Minibinder design against a sigma 54 modulation protein

The target is a sigma 54 modulation protein / ribosomal protein from Burkholderiales, possibly a single domain of it.

Target sequence: MTPTIIAKGIDASQALRDYIRDSVDSALDWTQDSIHFVTVRITDLNGPKGGKDKRCQIHLKLPGLPNVVVSEVSSSINSAIDRAVLRTSRVVSRVLARAKEIQPVNVPVLRRVAI

The site covers a beta sheet, its adjoining loops and nearby helices. The starting design, a 71-residue minibinder, lays its first helix across the sheet, pairs a short strand with the sheet's edge, and reaches a target loop with its tail.

Starting design: SNYFEQHEDANSAMMDVADQFHEEHHGKDGGEYEMTPEQVAALRAFAKQNPEMAEFYRRFMRDVPGVDPDQ

A model of the two together, with the target as the first chain:
Amino acid sequence: MTPTIIAKGIDASQALRDYIRDSVDSALDWTQDSIHFVTVRITDLNGPKGGKDKRCQIHLKLPGLPNVVVSEVSSSINSAIDRAVLRTSRVVSRVLARAKEIQPVNVPVLRRVAI
Amino acid sequence: SNYFEQHEDANSAMMDVADQFHEEHHGKDGGEYEMTPEQVAALRAFAKQNPEMAEFYRRFMRDVPGVDPDQ
Repeated sequence: MTPTIIAKGIDASQALRDYIRDSVDSALDWTQDSIHFVTVRITDLNGPKGGKDKRCQIHLKLPGLPNVVVSEVSSSINSAIDRAVLRTSRVVSRVLARAKEIQPVNVPVLRRVAI
Repeated sequence: SNYFEQHEDANSAMMDVADQFHEEHHGKDGGEYEMTPEQVAALRAFAKQNPEMAEFYRRFMRDVPGVDPDQ
């Protein structure tokens, strides 16, 4: 899938955008049609002060389930992205597994989420 | 390209509204959450005050349990 990428206070070069797309694809390809869309927003919280001031937020729309938000903050944007993508994969795994466990007999979660 | 890719400013504005509540309750150190009814109400109010956001809001909230995006 192709995420929507929004940059605020960070110059998002094509190389950085490609890195985000590849990272999201690698981490979430297994979900196929279980995620309607993904938005990644990268932000510089403090600018010149440094420290843990780069934020990567990932918003997911999961049809039939509440929307999910993941946020990570780090001193480098690549680290924030890496951690946010990893956490997103873990959260989606838990949310989809939880939905499968409570599925009614006549309407299974896997009644082909079209993959 | 999809609707959300074509409307990045609207998407970012919606994220700002939703994230304001997250920062007030959980701080800025990172985390994950499922959107709460309070956050959904804030998004709905924002969309009503900003008519250009109405179509974005409808698509963004489509198929969310307990939400009528046309309200």

All structures and binding changes here come from prediction, with nothing measured in the lab. Each variant is made from, and compared with, the working design, meaning the best so far. Changed residues are the binder's, and the residues they contact are the target's.

Variant 1. Glu8 to Lys, in the first helix, comes with Val64 to Gln, in the tail. Glu8 only grazes target Thr4, Ile5 and Ile6, and Val64 is similarly loose against Lys61, Leu65 and Asn67. Computed binding goes down. The variant has no reliable placement on the target, so contacts cannot explain the drop.

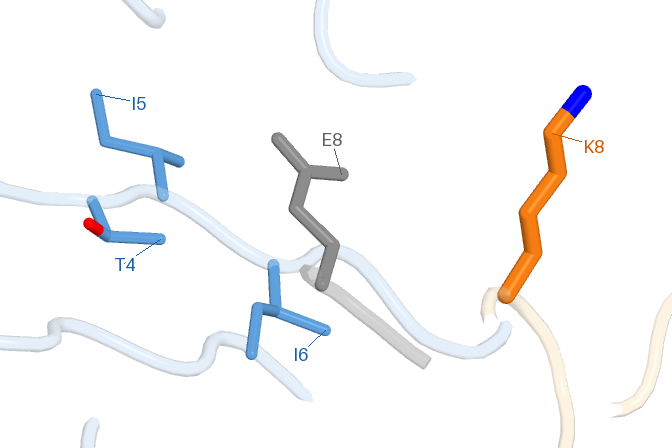
Glu8 to Lys near target Thr4, Ile5 and Ile6, overlaid on the earlier pose, with the old side chain gray, the new one orange and target residues blue. The close-ups each come from a single predicted structure, whose polar contacts are dashed; the text counts only contacts that most of the models share.

Variant 2. Glu32 to Pro, in the strand, comes with Phe60 to Leu, in the third helix. Glu32 lies against target Val70 and Val91 and forms salt bridges with Arg87 and Arg94, while Phe60 rests on Phe37. The pair is predicted to be damaging, and the pose is uncertain. Proline removes the charge and suits strands poorly, and leucine gives up an aromatic ring, so either could be responsible.

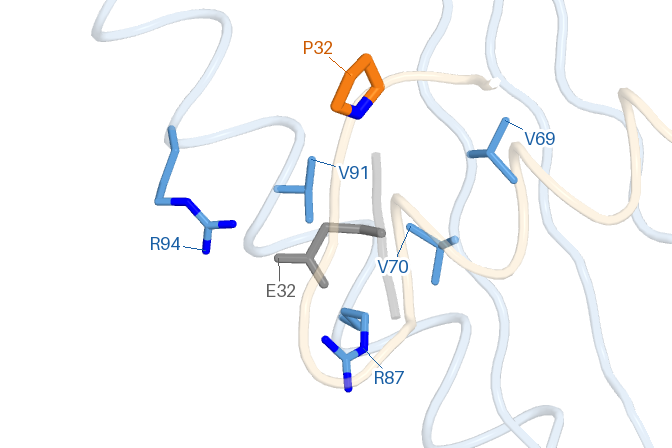
Glu32 to Pro, overlaid on the earlier pose, with target Val70, Arg87, Val91 and Arg94.

Variant 3. Ser12 to Leu, in the first helix, joins Asp63 to Trp, in the tail. Ser12 touches target Ile6 and hydrogen-bonds to Arg41, and Asp63 makes a backbone hydrogen bond with Gly64. This is expected to be a weaker binder. No dependable pose emerges, though losing the serine hydroxyl or adding bulk could plausibly hurt.

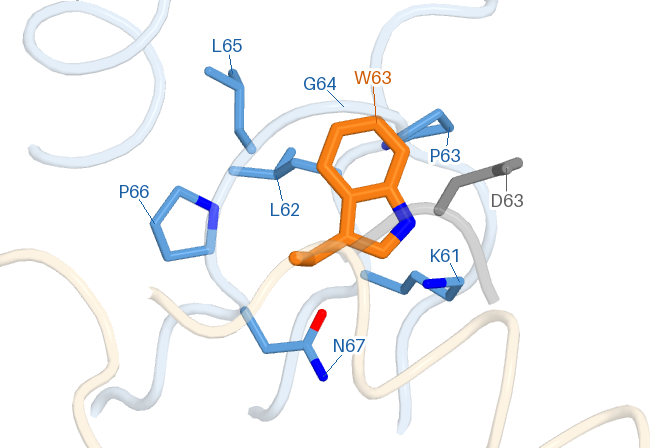
Asp63 to Trp, overlaid on the earlier pose, beside the target stretch from Lys61 to Asn67.

Variant 4. Met35 to Ile, just after the strand, comes with Phe60 to Tyr. Met35 contacts target Asn67 and bonds to its backbone, and Phe60 touches Phe37 and Lys61. The variant is predicted to bind more tightly and becomes the working design. Ile35 additionally reaches Val69, while Tyr60 keeps Phe37 and adds contact with Asn67 and a hydrogen bond to His59. Both changes seem to extend the fit without sacrificing what was there.

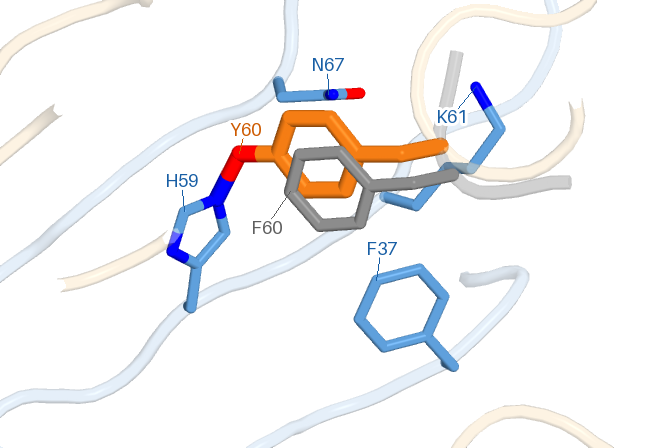
Phe60 to Tyr with target Phe37, His59, Lys61 and Asn67.

Variant 5. Glu8 to Lys is paired with Glu34 to Leu, in the strand. Glu8 brushes target Ile5 and Ile6, and Glu34 sits against Pro66. Computed binding goes up, and both changes are kept. Lys8 lies along Thr4 and Ile6 and hydrogen-bonds to the Ile5 backbone, while Leu34 touches Val68 as well as Pro66. Leucine probably suits that nonpolar patch better than an acid, though the credit cannot be divided.

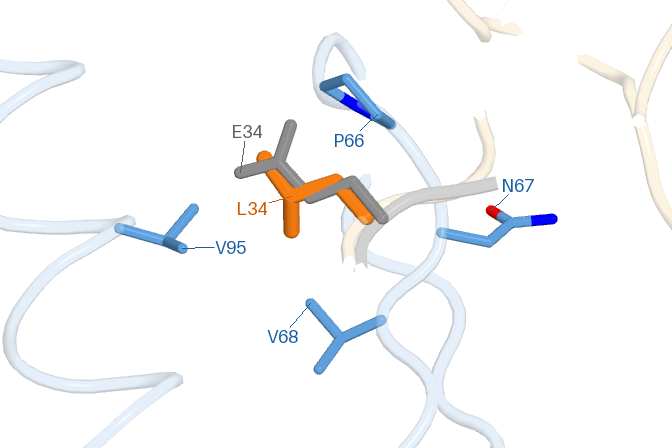
Glu34 to Leu with target Pro66, Asn67, Val68 and Val95.

Variant 6. Asp19 to Glu, in the first helix, accompanies Leu34 to Phe. Asp19 forms a salt bridge with target Arg41 and a hydrogen bond with Gln57, and Leu34 covers Pro66 and Val68. The result is predicted to bind more weakly. Glu19 keeps Gln57 but trades Arg41 for Arg55, and Phe34 reaches Val95 too. The longer acid may be poorly placed for Arg41, or the ring may fit less well despite its reach.

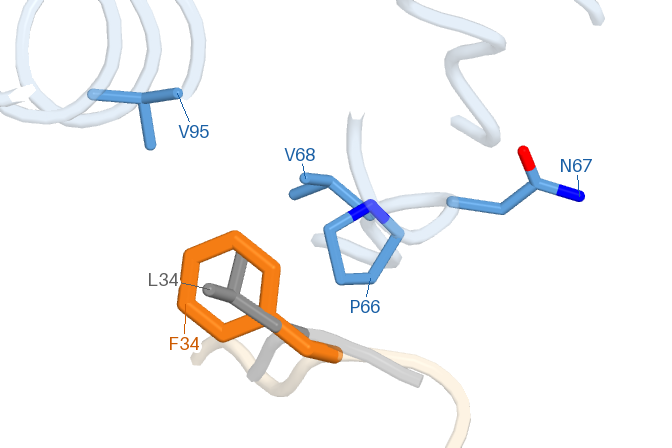
Leu34 to Phe with target Pro66, Asn67, Val68 and Val95.

Variant 7. Glu32 to Tyr comes with Val64 to Asp. Glu32 pairs with target Arg87 and Arg94, while Val64 skims Lys61 and Leu65 through Asn67. Computed binding goes down sharply. Tyr32 retains the packing and hydrogen-bonds to Arg94, but the salt bridges are gone, and Asp64 gains one with Lys61. Losing the acid beside the arginines is the likeliest cost.

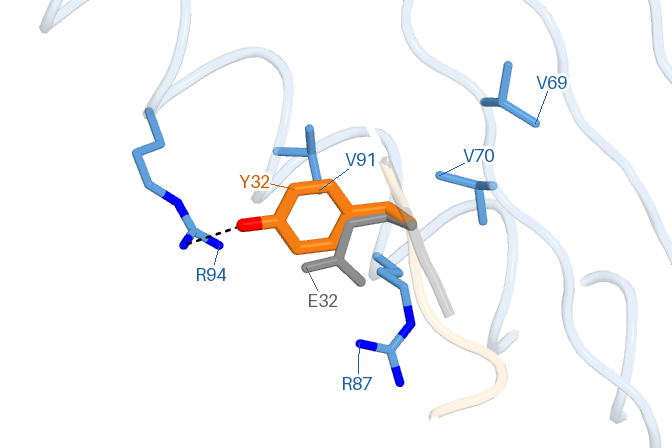
Glu32 to Tyr with target Val70, Arg87, Val91 and Arg94.

Variant 8. Met15 to Trp and Asp16 to Glu alter neighbors in the first helix. Met15 nestles against target Arg41 and His59, and Asp16 forms salt bridges with the target's Lys8 and Arg41. A much weaker binder is expected, with no trustworthy pose. Both replacements are larger and may crowd the helix off the sheet.

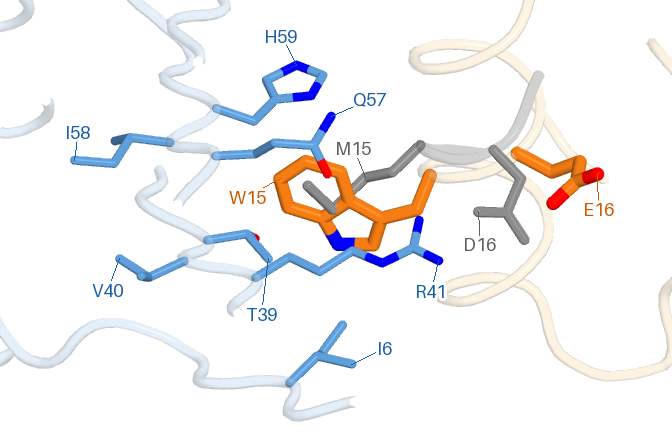
Met15 to Trp and Asp16 to Glu with target Thr39, Arg41, Gln57 and His59.

Variant 9. The changes are Ser12 to Pro, Glu32 to Lys and Tyr60 to Phe. The old residues bond to target Arg41, to Arg87 and Arg94, and to His59, respectively. The combination is predicted to be severely damaging, and its placement is unresolved. Each change is suspect, since proline disrupts helices, lysine would face positive charges, and phenylalanine lacks the hydroxyl.

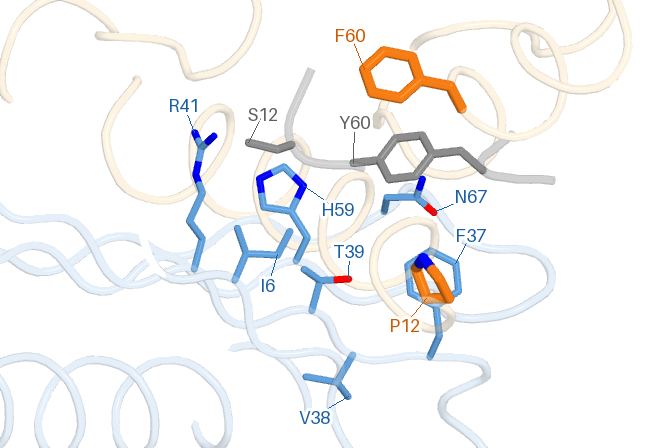
Tyr60 to Phe and Ser12 to Pro, overlaid on the earlier pose, with target Ile6, Phe37, Arg41 and His59.

Variant 10. Lys8 to Thr comes with Gly31 to Phe, just before the strand. Binder Lys8 contacts target Thr4, Ile5 and Ile6, and Gly31 makes a backbone hydrogen bond with Ser71. Computed binding falls a long way, and no pose is convincing. Threonine lacks lysine's reach, and the loop may depend on glycine's small size and flexibility.

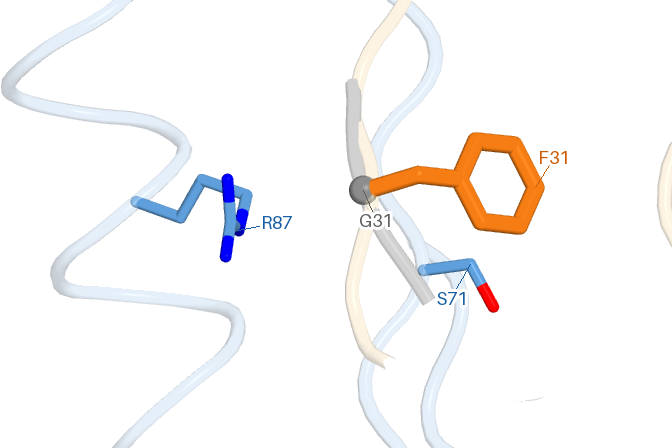
Gly31 to Phe with target Ser71 and Arg87.

Variant 11. Lys8 to Leu is combined with Ile35 to Met and Tyr60 to Phe. The old residues contact target Thr4 through Ile6, Asn67 and Val69, and Phe37, His59, Lys61 and Asn67, respectively. The variant is predicted to bind more weakly. Leu8 only grazes the target, Phe60 loses the His59 bond, and binder Leu34 slips off Val68, while Met35 keeps isoleucine's contacts. The missing hydrogen bonds at positions 8 and 60 may account for the decline.

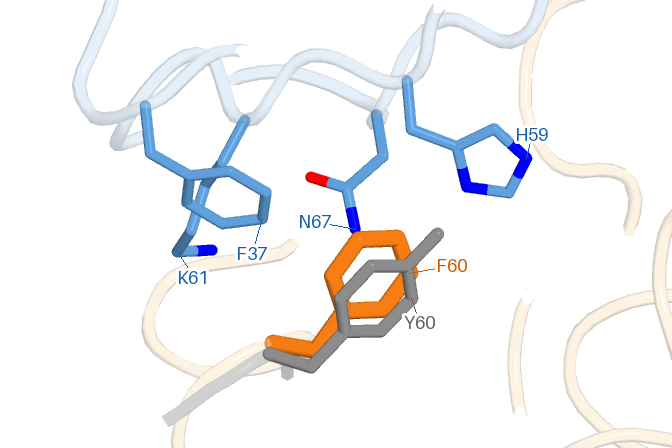
Tyr60 to Phe with target Phe37, His59, Lys61 and Asn67.

Variant 12. Ala18 to Ser, in the first helix, comes with Asp29 to Leu, in a loop, and Val64 to Gln. The old residues only brush target His59, Val73 and the Pro66 region, respectively. This is expected to be a stronger binder, and all three changes carry forward. Ser18 stays marginal and Leu29 grazes Arg55, but Gln64 settles on Pro66 and hydrogen-bonds to the Asn67 backbone, making it the likeliest contributor. Both changes from variant 1 are now in the working design, so their effect appears to depend on context.

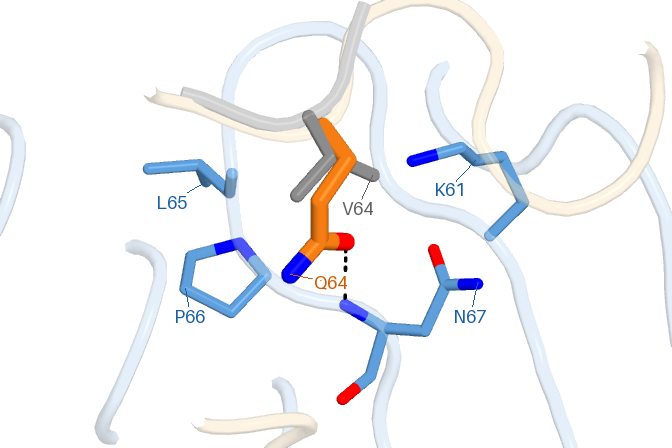
Val64 to Gln with target Lys61, Leu65, Pro66 and Asn67.

Variant 13. Asp19 to Gly and Glu23 to Asp, in the first helix, join Gln64 to Ser. Asp19 engages target Arg41, Arg55 and Gln57, Glu23 skims Arg55, and Gln64 holds Pro66 and Asn67. Computed binding goes down. Gly19 loses those polar bonds, Asp23 takes up Arg55, Ser64 switches to Lys61, and packing on Val69 and Val70 loosens. The new bonds apparently do not make up for the losses.

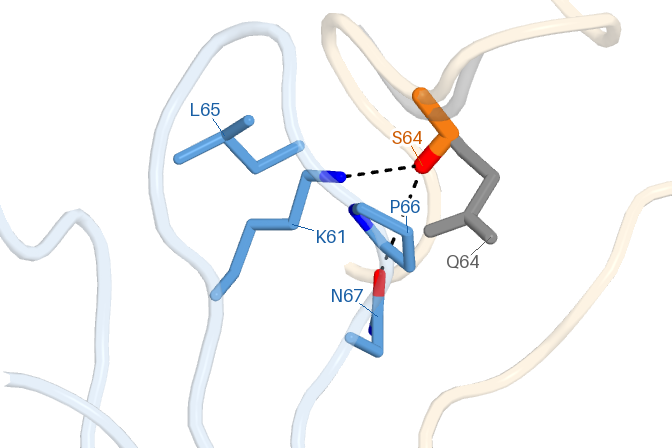
Gln64 to Ser with target Lys61, Leu65, Pro66 and Asn67.

Variant 14. The changes are Gly31 to Arg, Glu32 to Lys and Gln64 to Arg. The old residues bond to target Ser71, to Arg87 and Arg94, and to Asn67, respectively. The variant is predicted to bind far more weakly and cannot be placed with confidence. Repulsion is plausible, since each new positive charge would sit near a basic target residue.

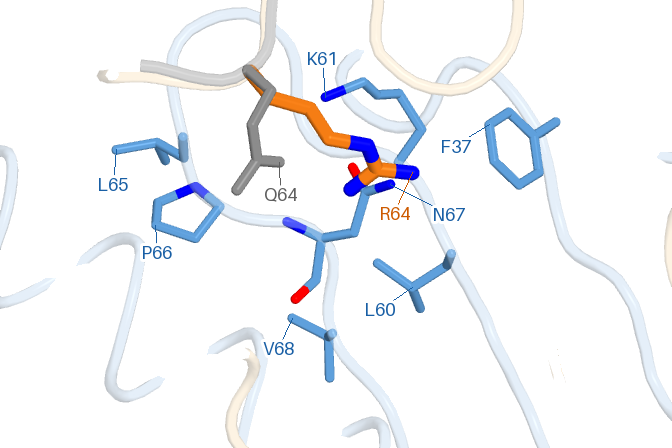
Gln64 to Arg, overlaid on the earlier pose, with target Lys61, Leu65, Pro66 and Asn67.

Variant 15. Glu5 to Gln, in the opening loop, comes with Asp16 to Gly. Glu5 lightly touches target Pro3 through Ile5, and Asp16 pairs with the target's Lys8 and Arg41. The pair is predicted to be very damaging. Gln5 gains contacts with Thr2 and Thr4, but Gly16 forfeits the salt bridges, and binder Lys8 and Ser12 also lose contacts. Removing the acid, and putting glycine in a helix, probably loosens this whole segment.

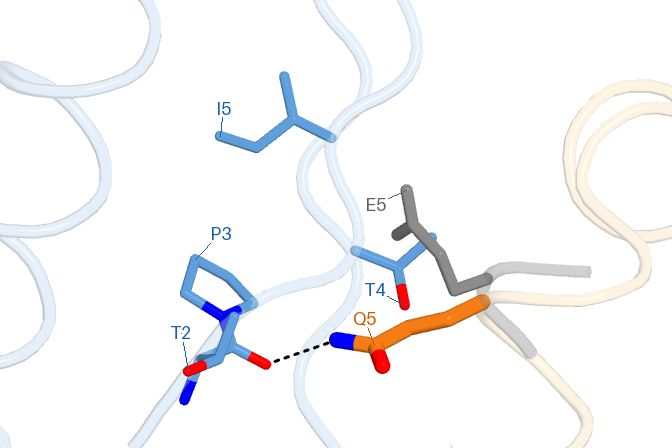
Glu5 to Gln with target Thr2, Pro3, Thr4 and Ile5.

Variant 16. Glu5 to Tyr and Lys8 to Arg come with Ile35 to Met. Glu5 brushes target Thr4, binder Lys8 contacts Thr4 through Ile6 near the like-charged Arg17, and Ile35 touches Asn67 and Val69. Computed binding drops steeply. Tyr5 rests on Thr4, but Arg8 keeps only Ile6 and Met35 loses Val69. Positive charge alone seems insufficient at position 8, although the other changes may share the blame.

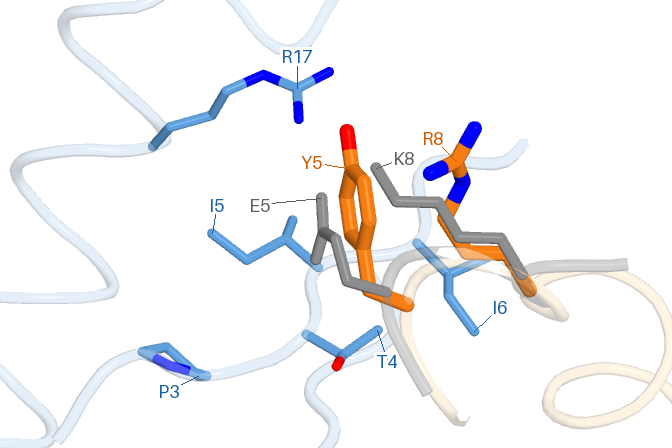
Lys8 to Arg and Glu5 to Tyr with target Thr4, Ile5, Ile6 and Arg17.

Variant 17. Phe4 to Tyr, in the opening loop, accompanies Lys8 to Pro. Phe4 leans on target Phe37, and binder Lys8 lies along Thr4 through Ile6. This is expected to be a far weaker binder. Tyr4 preserves the Phe37 contact, whereas Pro8 merely brushes Ile6. Proline is the likelier cause, as it drops the Ile5 bond and may distort the helix.

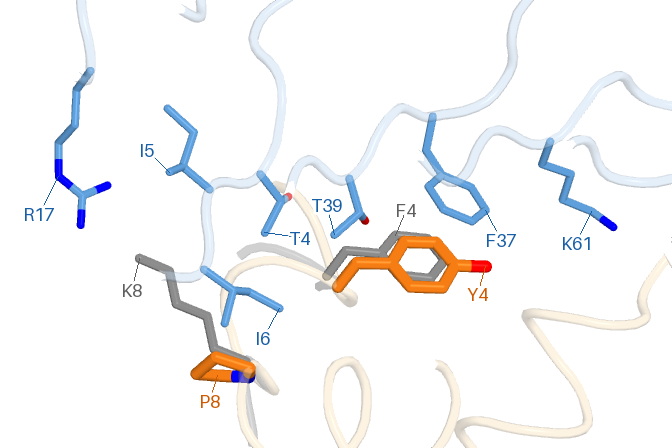
Lys8 to Pro and Phe4 to Tyr with target Thr4, Ile5, Ile6 and Phe37.

Variant 18. Glu23 to Arg comes with Val40 to Ala, in the second helix. Glu23 skims target Arg55, and Val40 has no lasting contact with the target. The pair is predicted to be advantageous and is kept. Neither new residue touches the target consistently, so the contacts do not explain the gain.

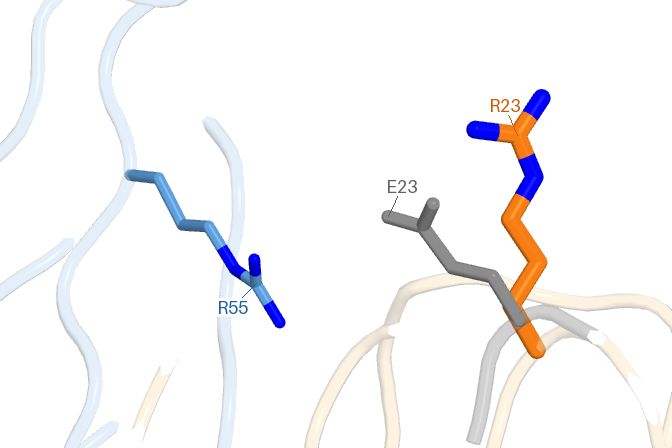
Glu23 to Arg with target Arg55.

Variant 18 is the best design overall. It is predicted to bind far more tightly than the starting design, with a confidently modelled interface.

Final design: SNYFEQHKDANSAMMDVSDQFHREHHGKLGGEYLITPEQAAALRAFAKQNPEMAEFYRRYMRDQPGVDPDQ

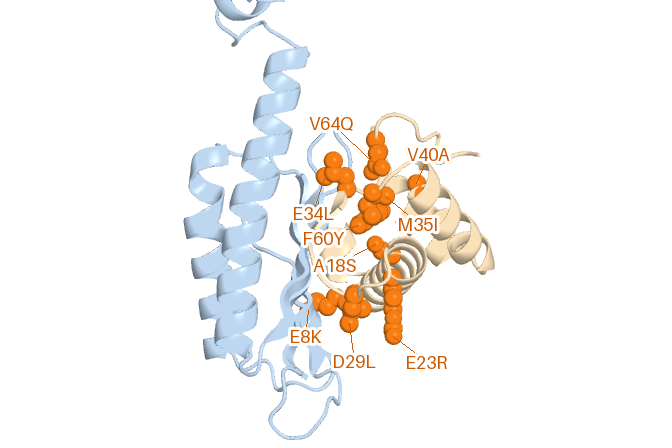
The final complex, with the target pale blue, the binder pale orange and side chains that differ from the start as orange spheres.

The predictions favor acids facing this target's arginines: binder Asp16 at Arg41, Asp19 at Arg41 and Arg55, and Glu32 at Arg87 and Arg94. Along the first helix, they favor a small hydroxyl at position 12, a flexible nonpolar Met15 against the sheet, and a lysine at position 8 that reaches the target's Ile5 backbone.

At the sheet's edge, the favored designs keep backbone pairing through binder Gly31, Tyr33 and Ile35, with medium-sized nonpolar side chains at positions 34 and 35 covering target Pro66, Val68 and Val69. Binder Phe4 and Tyr60 supply rings for target Phe37, with the tyrosine also bonding to His59, and Gln64 offers a neutral polar group to the Asn67 backbone.

The predictions argue against removing those acids, putting proline or glycine into the first helix, replacing Gly31, or adding bulk at positions 12, 15 and 16. Every variant combines changes, so these preferences for individual positions remain inferences.